Q: How does an antibody grip a small helical surface where arginine and glutamine, which need polar partners, lie among greasy leucine and methionine side chains? That is the problem posed by this bacterial DUF1858 domain-containing protein.

The target is: MITKDMTVGQVLRSYPQTVQTFLELGMHCLGCPSSTMESIEGAALTHGKKPDELVEKLNKVIAAN

The starting antibody Fv is: VH: EVQLVESGGGLVQPGGSLRLSCAASGFTFSNFFMNWVRQAPGKGLEWVGEIRIKQFSYTTHYAESVKGRFTISRDDSKNSLYLQMNSLKTEDTAVYYCARDNTGGPDAEPEEKQSGPWGQGTTVTVSS VL: DIVMTQTPLSLSVTPGQPASISCKSSQSLPEWPLDMFLNWVLQKPGQSPQRLIYEASNRASGVPDRFSGSGSGTDFTLKISRVEAEDVGVYYCMQELGHVTFGQGTKLEIK

Backbone model:
């Protein structure tokens, strides 16, 4: 179960299927600094999204398999 | 300062057992995945296995060469990482390093997350 | 299982000259953030390994700017613009996607 205090890097390492969800959040922007150390909560807020909604989406992705 | 100190190495016969320890300090140990890495004499670096954090249920993964013989554990209250080695073979002879994963926990400072510390290593010799 | 392949396996370089080391992965690393799981590590004679480059192109603290990393997907390069005597040792590429794996190492020596 993914929680908002995990880092983006930890989630990607553990659940590679989550890559697309982070790309859809906008984490592929040109010139953006690395966000491997950023929390899921921080990533959501940085991209103007609600943390709880991102967490639910990530958990839905890992549960689909 | 971030430090990792391995201990418990020694001389052991094939088929024997040995337990390695890694004492961590200078960072929030419970926020980081941890790895064991080894280097046989005159050879390159080889990943042995990993252990994840509480939020990831402390799951472990192992190189095929050690699977079923080695067990990684951690004690977050003691800032310690362990490697239990059973059914040792001569090819397990190496210097063993503990290494912090670079992905870091949410409260780590950026510079702290970017210094991927390695311990000094502990030597395991498996010979008759 | 991601296999990392380094070339060359050894280099002998005149001081002040450039050096280049290639690392190729058997699987593409994630594009986002580009190359976030690729590192370069130096092991100087008699020492523990130390990180030089993280996330393919970022220098670790204290690493001189003559070291640079580049590449994406399956092809990565470490360059040293002007080799110095203190640069001797074995260089490894290391990837952290899934299980950690290392290249074979490239031994750098001074002519």
């Amino acid at each position: 179960m993914i929680t908002k205090d995990m880092t983006v890097g930890q989630v990607l390492r553990s659940y590679p299927q989550t890559v697309q969800t982070f790309l859809e959040l906008g984490m592929h922007c040109l010139g953006c600094p690395s966000s491997t150390m950023e929390s899921i909560e921080g990533a959501a807020l940085t991209h103007g999204k609600k943390p709880d909604e991102l967490v639910e989406k990530l958990n839905k992705v890992i549960a689909a398999n | 300062e971030v430090q990792l100190v391995e201990s418990g190495g020694g001389l052991v016969q094939p088929g024997g057992s040995l337990r390695l320890s890694c004492a961590a300090s200078g960072f929030t140990f419970s926020n980081f995945f941890m790895n064991w890495v080894r280097q046989a004499p005159g050879k390159g670096l080889e990943w042995v296995g990993e252990i994840r954090i509480k939020q990831f249920s402390y799951t472990t993964h192992y190189a095929e060469s050690v699977k079923g013989r080695f067990t990684i554990s951690r004690d977050d209250s003691k800032n310690s990482l362990y490697l239990q080695m059973n059914s040792l073979k001569t090819e397990d002879t190496a210097v063993y390093y503990c290494a912090r994963d670079n992905t870091g926990g949410p409260d780590a400072e950026p510079e702290e997350k970017q210094s991927g510390p390695w311990g000094q290593g502990t030597t395991v010799t498996v010979s008759s | 299982d991601i296999v990392m392949t380094q070339t060359p396996l050894s280099l002998s370089v005149t001081p002040g000259q450039p050096a280049s080391i290639s690392c190729k992965s058997s699987q593409s690393l994630p594009e986002w953030p580009l190359d976030m799981f690729l590192n370069w590590v130096l092991q100087k004679p008699g020492q523990s390994p130390q990180r030089l480059i993280y996330e393919a192109s970022n220098r670790a603290s204290g690493v001189p700017d003559r070291f640079s990393g580049s590449g994406s997907g399956t092809d990565f390069t470490l360059k040293i613009s002007r080799v110095e005597a203190e640069d001797v040792g074995v260089y490894y590429c290391m990837q952290e996607l899934g299980h950690v794996t290392f290249g074979q190492g490239t031994k750098l020596e001074i002519k």

A: Comparing variants offers clues, with residues numbered sequentially along each chain. Every structure and binding effect here is computed rather than measured. The best design so far serves as the template for the next.

Q: What does light-chain tryptophan 32 to aspartate do? The ring rests against target Leu12, Phe22, Leu23, Met27 and His28.

A: Predicted affinity hardly moves, and the template stays. Aspartate makes no steady contact, so the ring's packing appears dispensable.

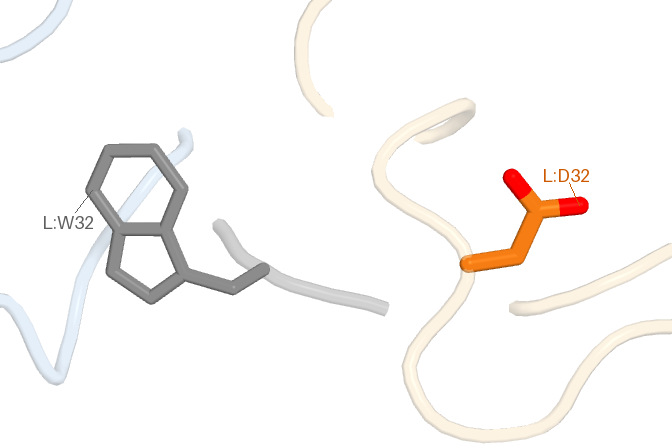
Light-chain tryptophan 32 to aspartate, overlaid, with old side chain gray and new orange; target residues, blue elsewhere, are too distant to draw. In every panel, a dashed line is a polar contact in that particular model; a bond that most other predictions lack is treated as absent in the text.

Q: How about heavy-chain asparagine 31 to aspartate, phenylalanine 33 to proline and isoleucine 53 to arginine? Asn31 has a backbone hydrogen bond with target Gln10, Phe33 packs against target Gln10 and Arg13, and Ile53 grazes Gln10.

A: Together they are expected to hurt badly. No reliable binding pose emerges. Losing the ring may matter, but the mutations cannot be separated.

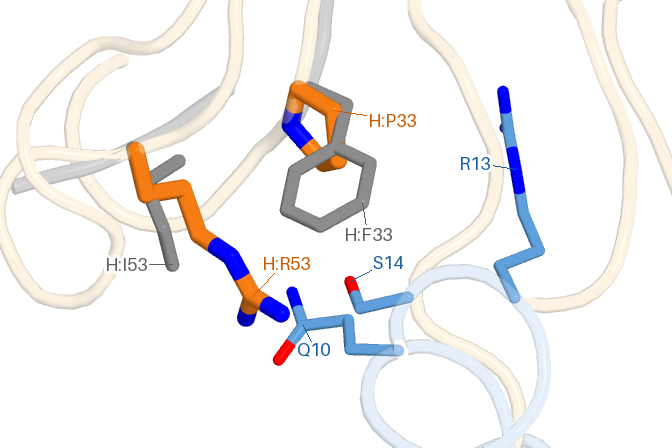
Heavy-chain phenylalanine 33 to proline and isoleucine 53 to arginine, overlaid on the template beside target Gln10, Arg13 and Ser14.

Q: And light-chain proline 30 to isoleucine? The proline only brushes target Val19.

A: That brings a large predicted loss and an uncertain pose. So faint a contact cannot explain it; perhaps proline's rigidity shapes the CDR-L1 loop.

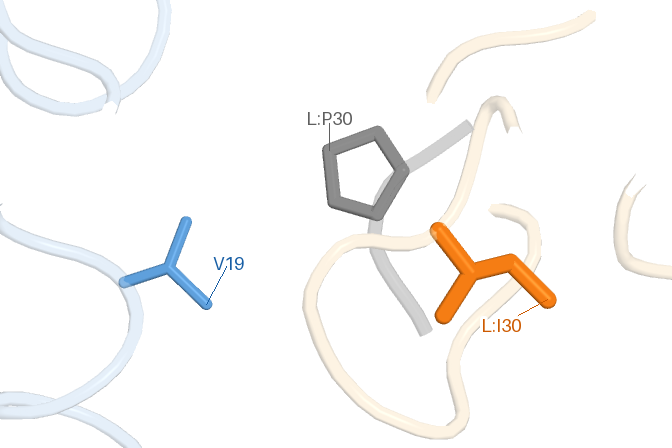
Light-chain proline 30 to isoleucine, overlaid on the template near target Val19.

Q: Heavy-chain Phe56 lies against target Met6, Gln10 and Ser14. What about phenylalanine 56 to tyrosine?

A: It is expected to reduce affinity sharply. The antibody can no longer be placed reliably. Tyrosine adds only a hydroxyl, which may lack room or a hydrogen-bond partner here.

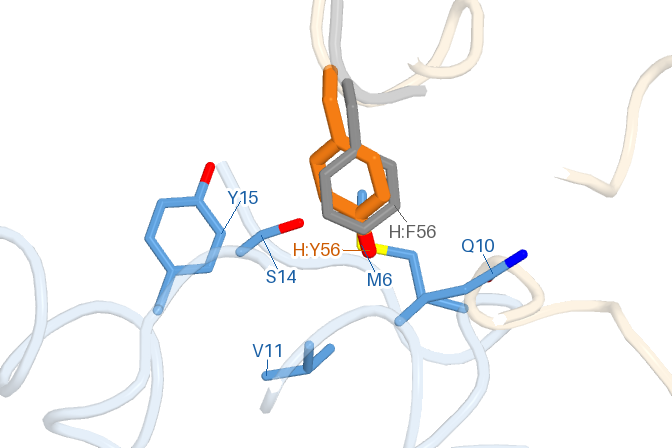
Heavy-chain phenylalanine 56 to tyrosine, overlaid on the template among target Met6, Gln10, Ser14 and Tyr15.

Q: What of heavy-chain isoleucine 53 to phenylalanine with light-chain leucine 97 to isoleucine? The originals graze target Gln10 and Leu12, respectively.

A: The predicted loss is large. With no dependable pose, crowding by the ring or the shifted branch is only a guess.

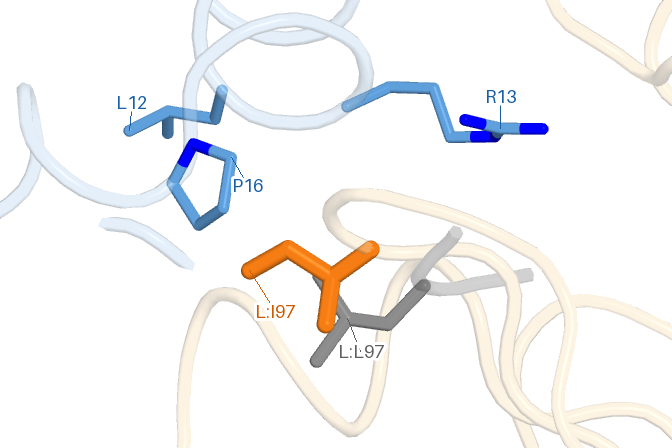
Light-chain leucine 97 to isoleucine, with target Leu12, Arg13 and Pro16.

Q: Heavy-chain Glu50 forms a salt bridge with target Arg13. What follows from glutamate 50 to glutamine?

A: It is expected to help, and this design becomes the template. Glutamine scarcely reaches Arg13, which gains a hydrogen bond with heavy-chain Thr103 and loses one with the backbone of light-chain Gly98. Light-chain Glu55 gains bonds to target Ser35 and the Thr36 backbone. This rearrangement may outweigh the lost bridge.

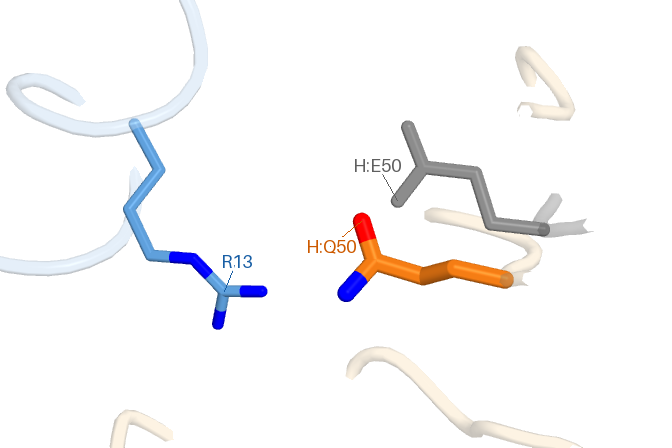
Heavy-chain glutamate 50 to glutamine, beside target Arg13.

Q: And heavy-chain phenylalanine 33 to glutamine? In this template the ring leans on target Gln10.

A: Expected affinity falls steeply. No clear pose remains, suggesting that a flexible amide cannot replace the flat packing face.

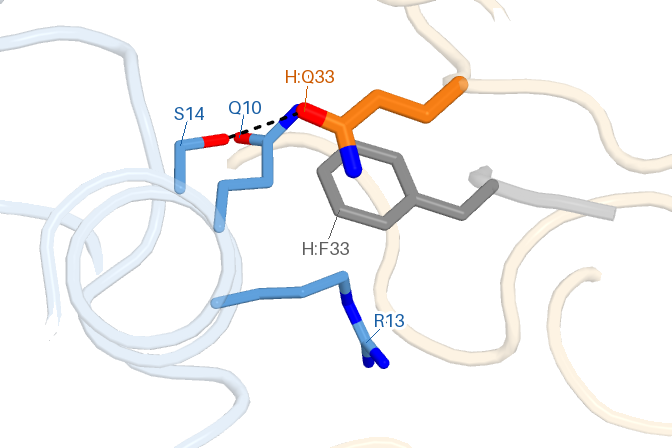
Heavy-chain phenylalanine 33 to glutamine, with target Gln10, Arg13 and Ser14.

Q: What about light-chain phenylalanine 37 to asparagine and glycine 98 to glutamine? Phe37 meets target Gly9, Leu12, Arg13 and Thr36; Gly98 now has no steady contact.

A: The pair is expected to hurt greatly, and the pose is unresolved. Lost aromatic packing is a plausible cause, though replacing glycine could also strain CDR-L3.

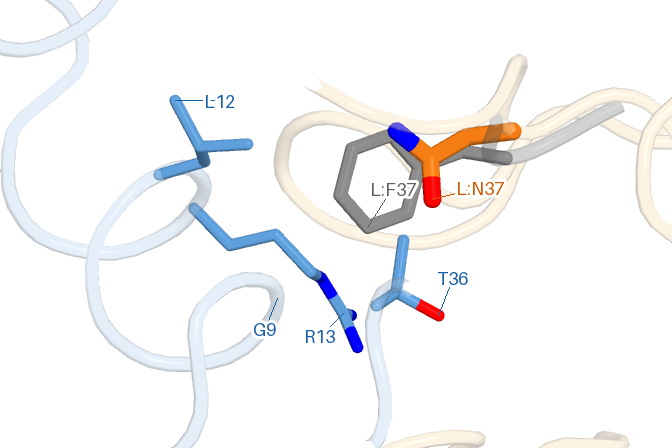
Light-chain phenylalanine 37 to asparagine, overlaid on the template near target Gly9, Leu12, Arg13 and Thr36.

Q: How does heavy-chain proline 106 to glutamine fare? This CDR-H3 proline just reaches target Thr7.

A: It gives a predicted gain and is carried forward. Glutamine packs against target Asp5, while light-chain Glu55 loses its bond to target Ser35. A longer, polar side chain may suit this polar edge, at least in this template.

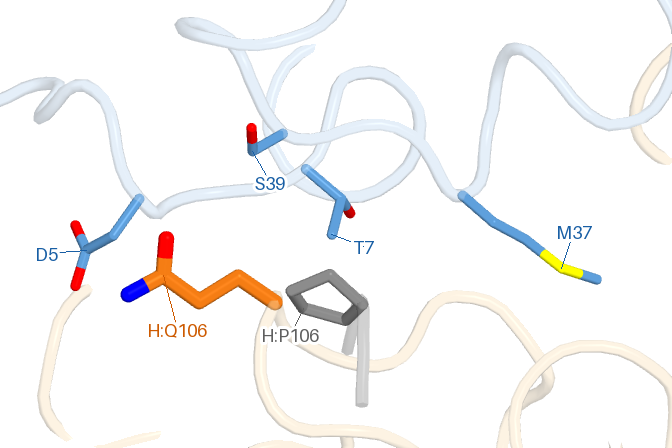
Heavy-chain proline 106 to glutamine, with target Asp5, Thr7, Met37 and Ser39.

Q: And heavy-chain phenylalanine 33 to leucine? The ring now covers target Gln10 and Arg13.

A: A large loss is predicted, with no trustworthy pose. Since glutamine fares poorly too, the ring's shape probably matters beyond its greasiness.

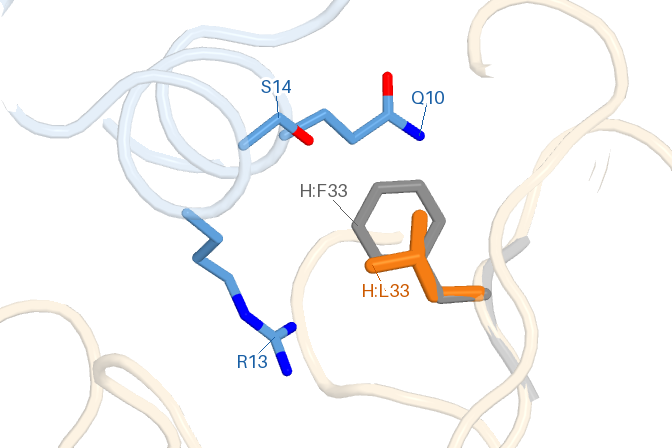
Heavy-chain phenylalanine 33 to leucine, overlaid on the template beside target Gln10, Arg13 and Ser14.

Q: What about heavy-chain glycine 104 to leucine, with light-chain methionine 36 to leucine and glutamate 96 to serine? Gly104 skims target Thr7, Gln10 and Met37, Met36 contacts target Ser35 and Thr36, and Glu96 has a backbone bond to target Arg13.

A: They are expected to reduce affinity severely. The pose is too uncertain to assign blame, although leucine may crowd the space that glycine occupies.

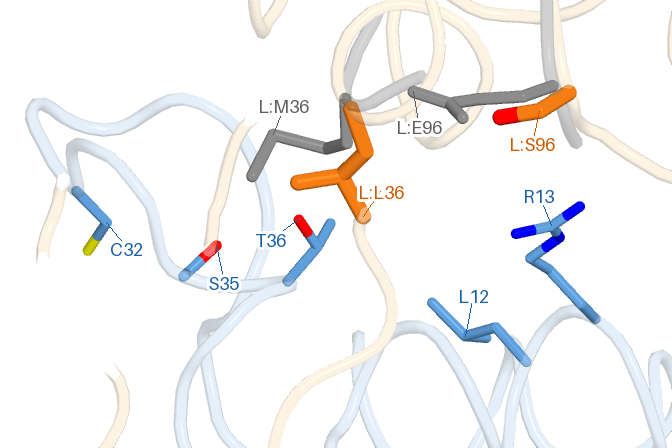
Light-chain methionine 36 to leucine and glutamate 96 to serine, overlaid on the template near target Leu12, Arg13, Ser35 and Thr36.

Q: What do heavy-chain asparagine 31 to serine and isoleucine 53 to threonine do? Asn31 still has its backbone bond to target Gln10, which Ile53 brushes.

A: They are expected to enhance affinity, and both enter the template. Their own contacts persist. Heavy-chain Gln55 gains a hydrogen bond to target Asp5, and heavy-chain Arg52 and Pro110 pack against target Ser14 and Met37, while some light-chain packing disappears. The smaller side chains may let the heavy chain settle differently, but neither earns credit alone.

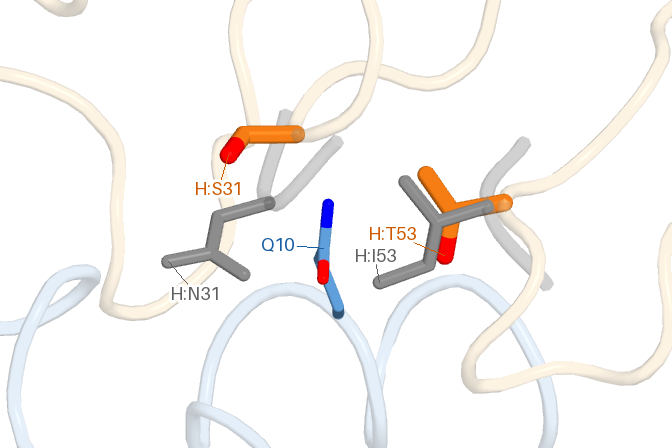
Heavy-chain asparagine 31 to serine and isoleucine 53 to threonine, around target Gln10.

Q: And heavy-chain glutamine 50 to glutamate, threonine 103 to valine and glutamine 106 to proline? Gln50 grazes target Arg13, Thr103 packs against target Gly9 and Gln10 with a backbone bond to the latter, and Gln106 meets target Asp5.

A: This is a predicted gain and the new template, despite undoing two earlier mutations. Glu50 regains its salt bridge, Val103 keeps threonine's contacts, and Pro106 only skims target Asp5 and Thr7. Heavy-chain Gly105 adds a backbone bond to target Gln10. The preferences at 50 and 106 seem to depend on their surroundings.

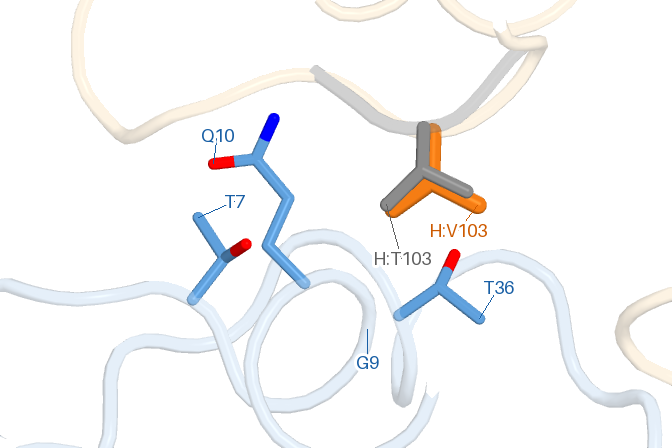
Heavy-chain threonine 103 to valine, with target Thr7, Gly9, Gln10 and Thr36.

Q: How about heavy-chain glycine 105 to phenylalanine and alanine 108 to valine, plus light-chain methionine 36 to phenylalanine? Gly105 has that backbone bond, Ala108 brushes target Met37, and Met36 lies against target Leu12 and Thr36.

A: Predicted affinity drops a long way. Neither new heavy-chain residue holds a contact, light-chain Phe36 meets target Cys29 and Gly31 instead, and heavy-chain Gln55 loses its bond to target Asp5. The added bulk probably disturbs the fit.

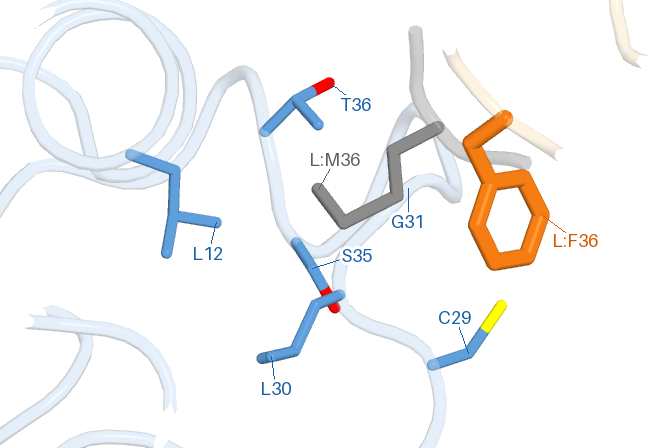
Light-chain methionine 36 to phenylalanine, with target Leu12, Cys29, Gly31 and Thr36.

Q: What of heavy-chain phenylalanine 33 to tyrosine and phenylalanine 56 to asparagine, with light-chain aspartate 35 to arginine? Phe33 covers target Gln10 and Arg13, Phe56 meets target Met6, Gln10, Ser14 and Tyr15, and Asp35 has no steady partner.

A: This design is expected to hurt considerably and yields no reliable pose. Altering two sensitive rings is the likeliest reason.

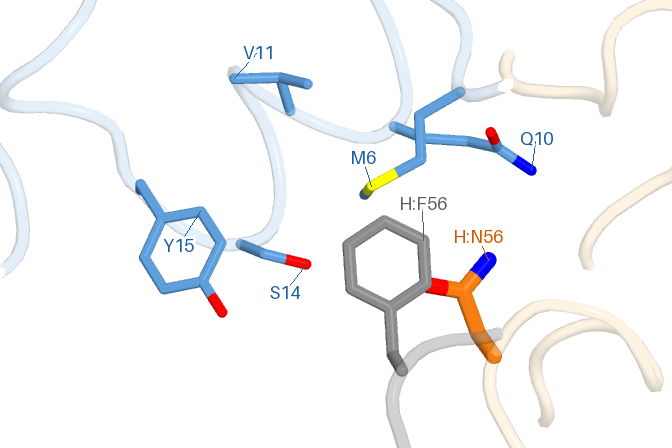
Heavy-chain phenylalanine 56 to asparagine, among target Met6, Gln10, Ser14 and Tyr15.

Q: What if light-chain aspartate 35 to arginine accompanies heavy-chain lysine 113 to asparagine? Lys113 hydrogen-bonds to target Thr36 and the Pro33 backbone, and packs against target Met37.

A: No real change is predicted, so the template stands. Asn113 keeps only the Met37 contact, and Arg35 grazes target Leu30. Lysine's bonds seem expendable, unless the mutations offset each other.

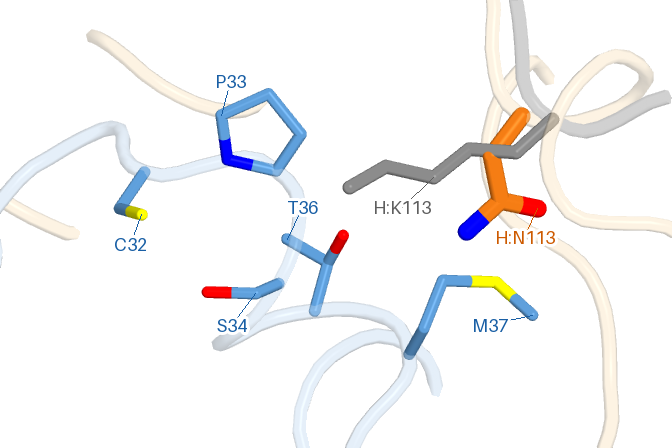
Heavy-chain lysine 113 to asparagine, with target Pro33, Thr36 and Met37.

Q: And heavy-chain phenylalanine 56 to tyrosine and aspartate 101 to glutamine, with light-chain tryptophan 32 to valine? Phe56 packs as before, Asp101 forms a salt bridge with target Arg13, and Trp32 now merely brushes target Val19 and Leu30.

A: The expected loss is large, and the pose is uncertain. Tyrosine's earlier result could account for it, so the salt bridge's worth remains unknown.

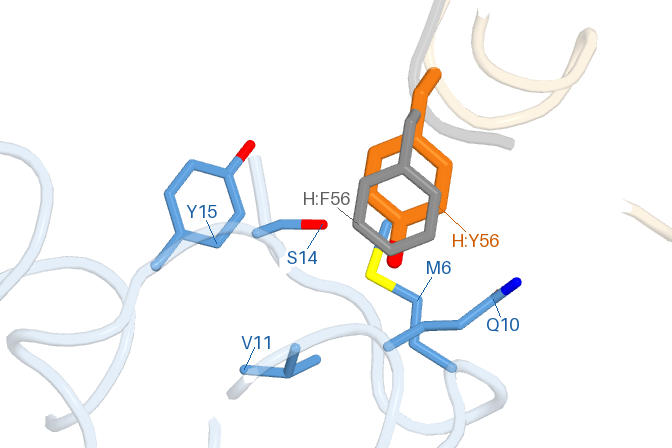
Heavy-chain phenylalanine 56 to tyrosine, overlaid on the template near target Met6, Gln10, Ser14 and Tyr15.

Q: What about heavy-chain valine 103 to threonine? Valine packs against target Gly9 and Gln10, with a backbone bond to Gln10.

A: It is predicted to be neutral, and the template keeps valine. Threonine retains the Gly9 contact and the bond, but the Gln10 packing and heavy-chain Gly105's bond go. Valine alone therefore seems unlikely to explain the earlier gain.

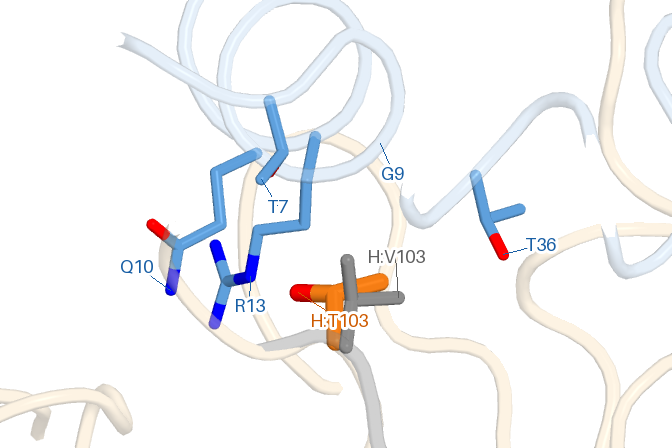
Heavy-chain valine 103 to threonine, with target Thr7, Gly9, Gln10, Arg13 and Thr36.

Q: Which design is best overall?

A: The current template, a large predicted gain over the start, from which it differs by heavy-chain Ser31, Thr53 and Val103: VH: EVQLVESGGGLVQPGGSLRLSCAASGFTFSSFFMNWVRQAPGKGLEWVGEIRTKQFSYTTHYAESVKGRFTISRDDSKNSLYLQMNSLKTEDTAVYYCARDNVGGPDAEPEEKQSGPWGQGTTVTVSS VL: DIVMTQTPLSLSVTPGQPASISCKSSQSLPEWPLDMFLNWVLQKPGQSPQRLIYEASNRASGVPDRFSGSGSGTDFTLKISRVEAEDVGVYYCMQELGHVTFGQGTKLEIK

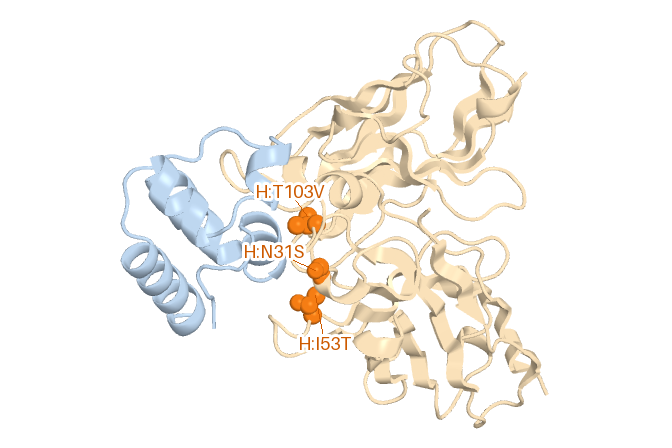
The whole complex, with target pale blue, antibody pale orange and side chains that differ from the start as orange spheres.

Q: What does this target want from a binder?

A: The predictions favor surrounding target Gln10 and Arg13 with flat rings and polar partners. Heavy-chain positions 33 and 56 prefer phenylalanine, and light-chain position 30 prefers proline, probably for loop shape. In the confidently modelled best complex, Arg13 meets heavy-chain Glu50 and Asp101, light-chain Phe37, and the backbone of light-chain Glu96 and Gly98, though the charge at 50 is not always favored. Gln10 takes backbone bonds from heavy-chain Ser31, Val103 and Gly105.

Small polar residues at heavy-chain 31 and 53 are favored as a pair, while heavy-chain 103 and 113 and light-chain 32 tolerate some change. The predictions argue against even conservative replacements of the two heavy-chain phenylalanines and, less surely because those mutations come in groups, against bulk at heavy-chain Gly104 and Gly105 or removing the ring of light-chain Phe37.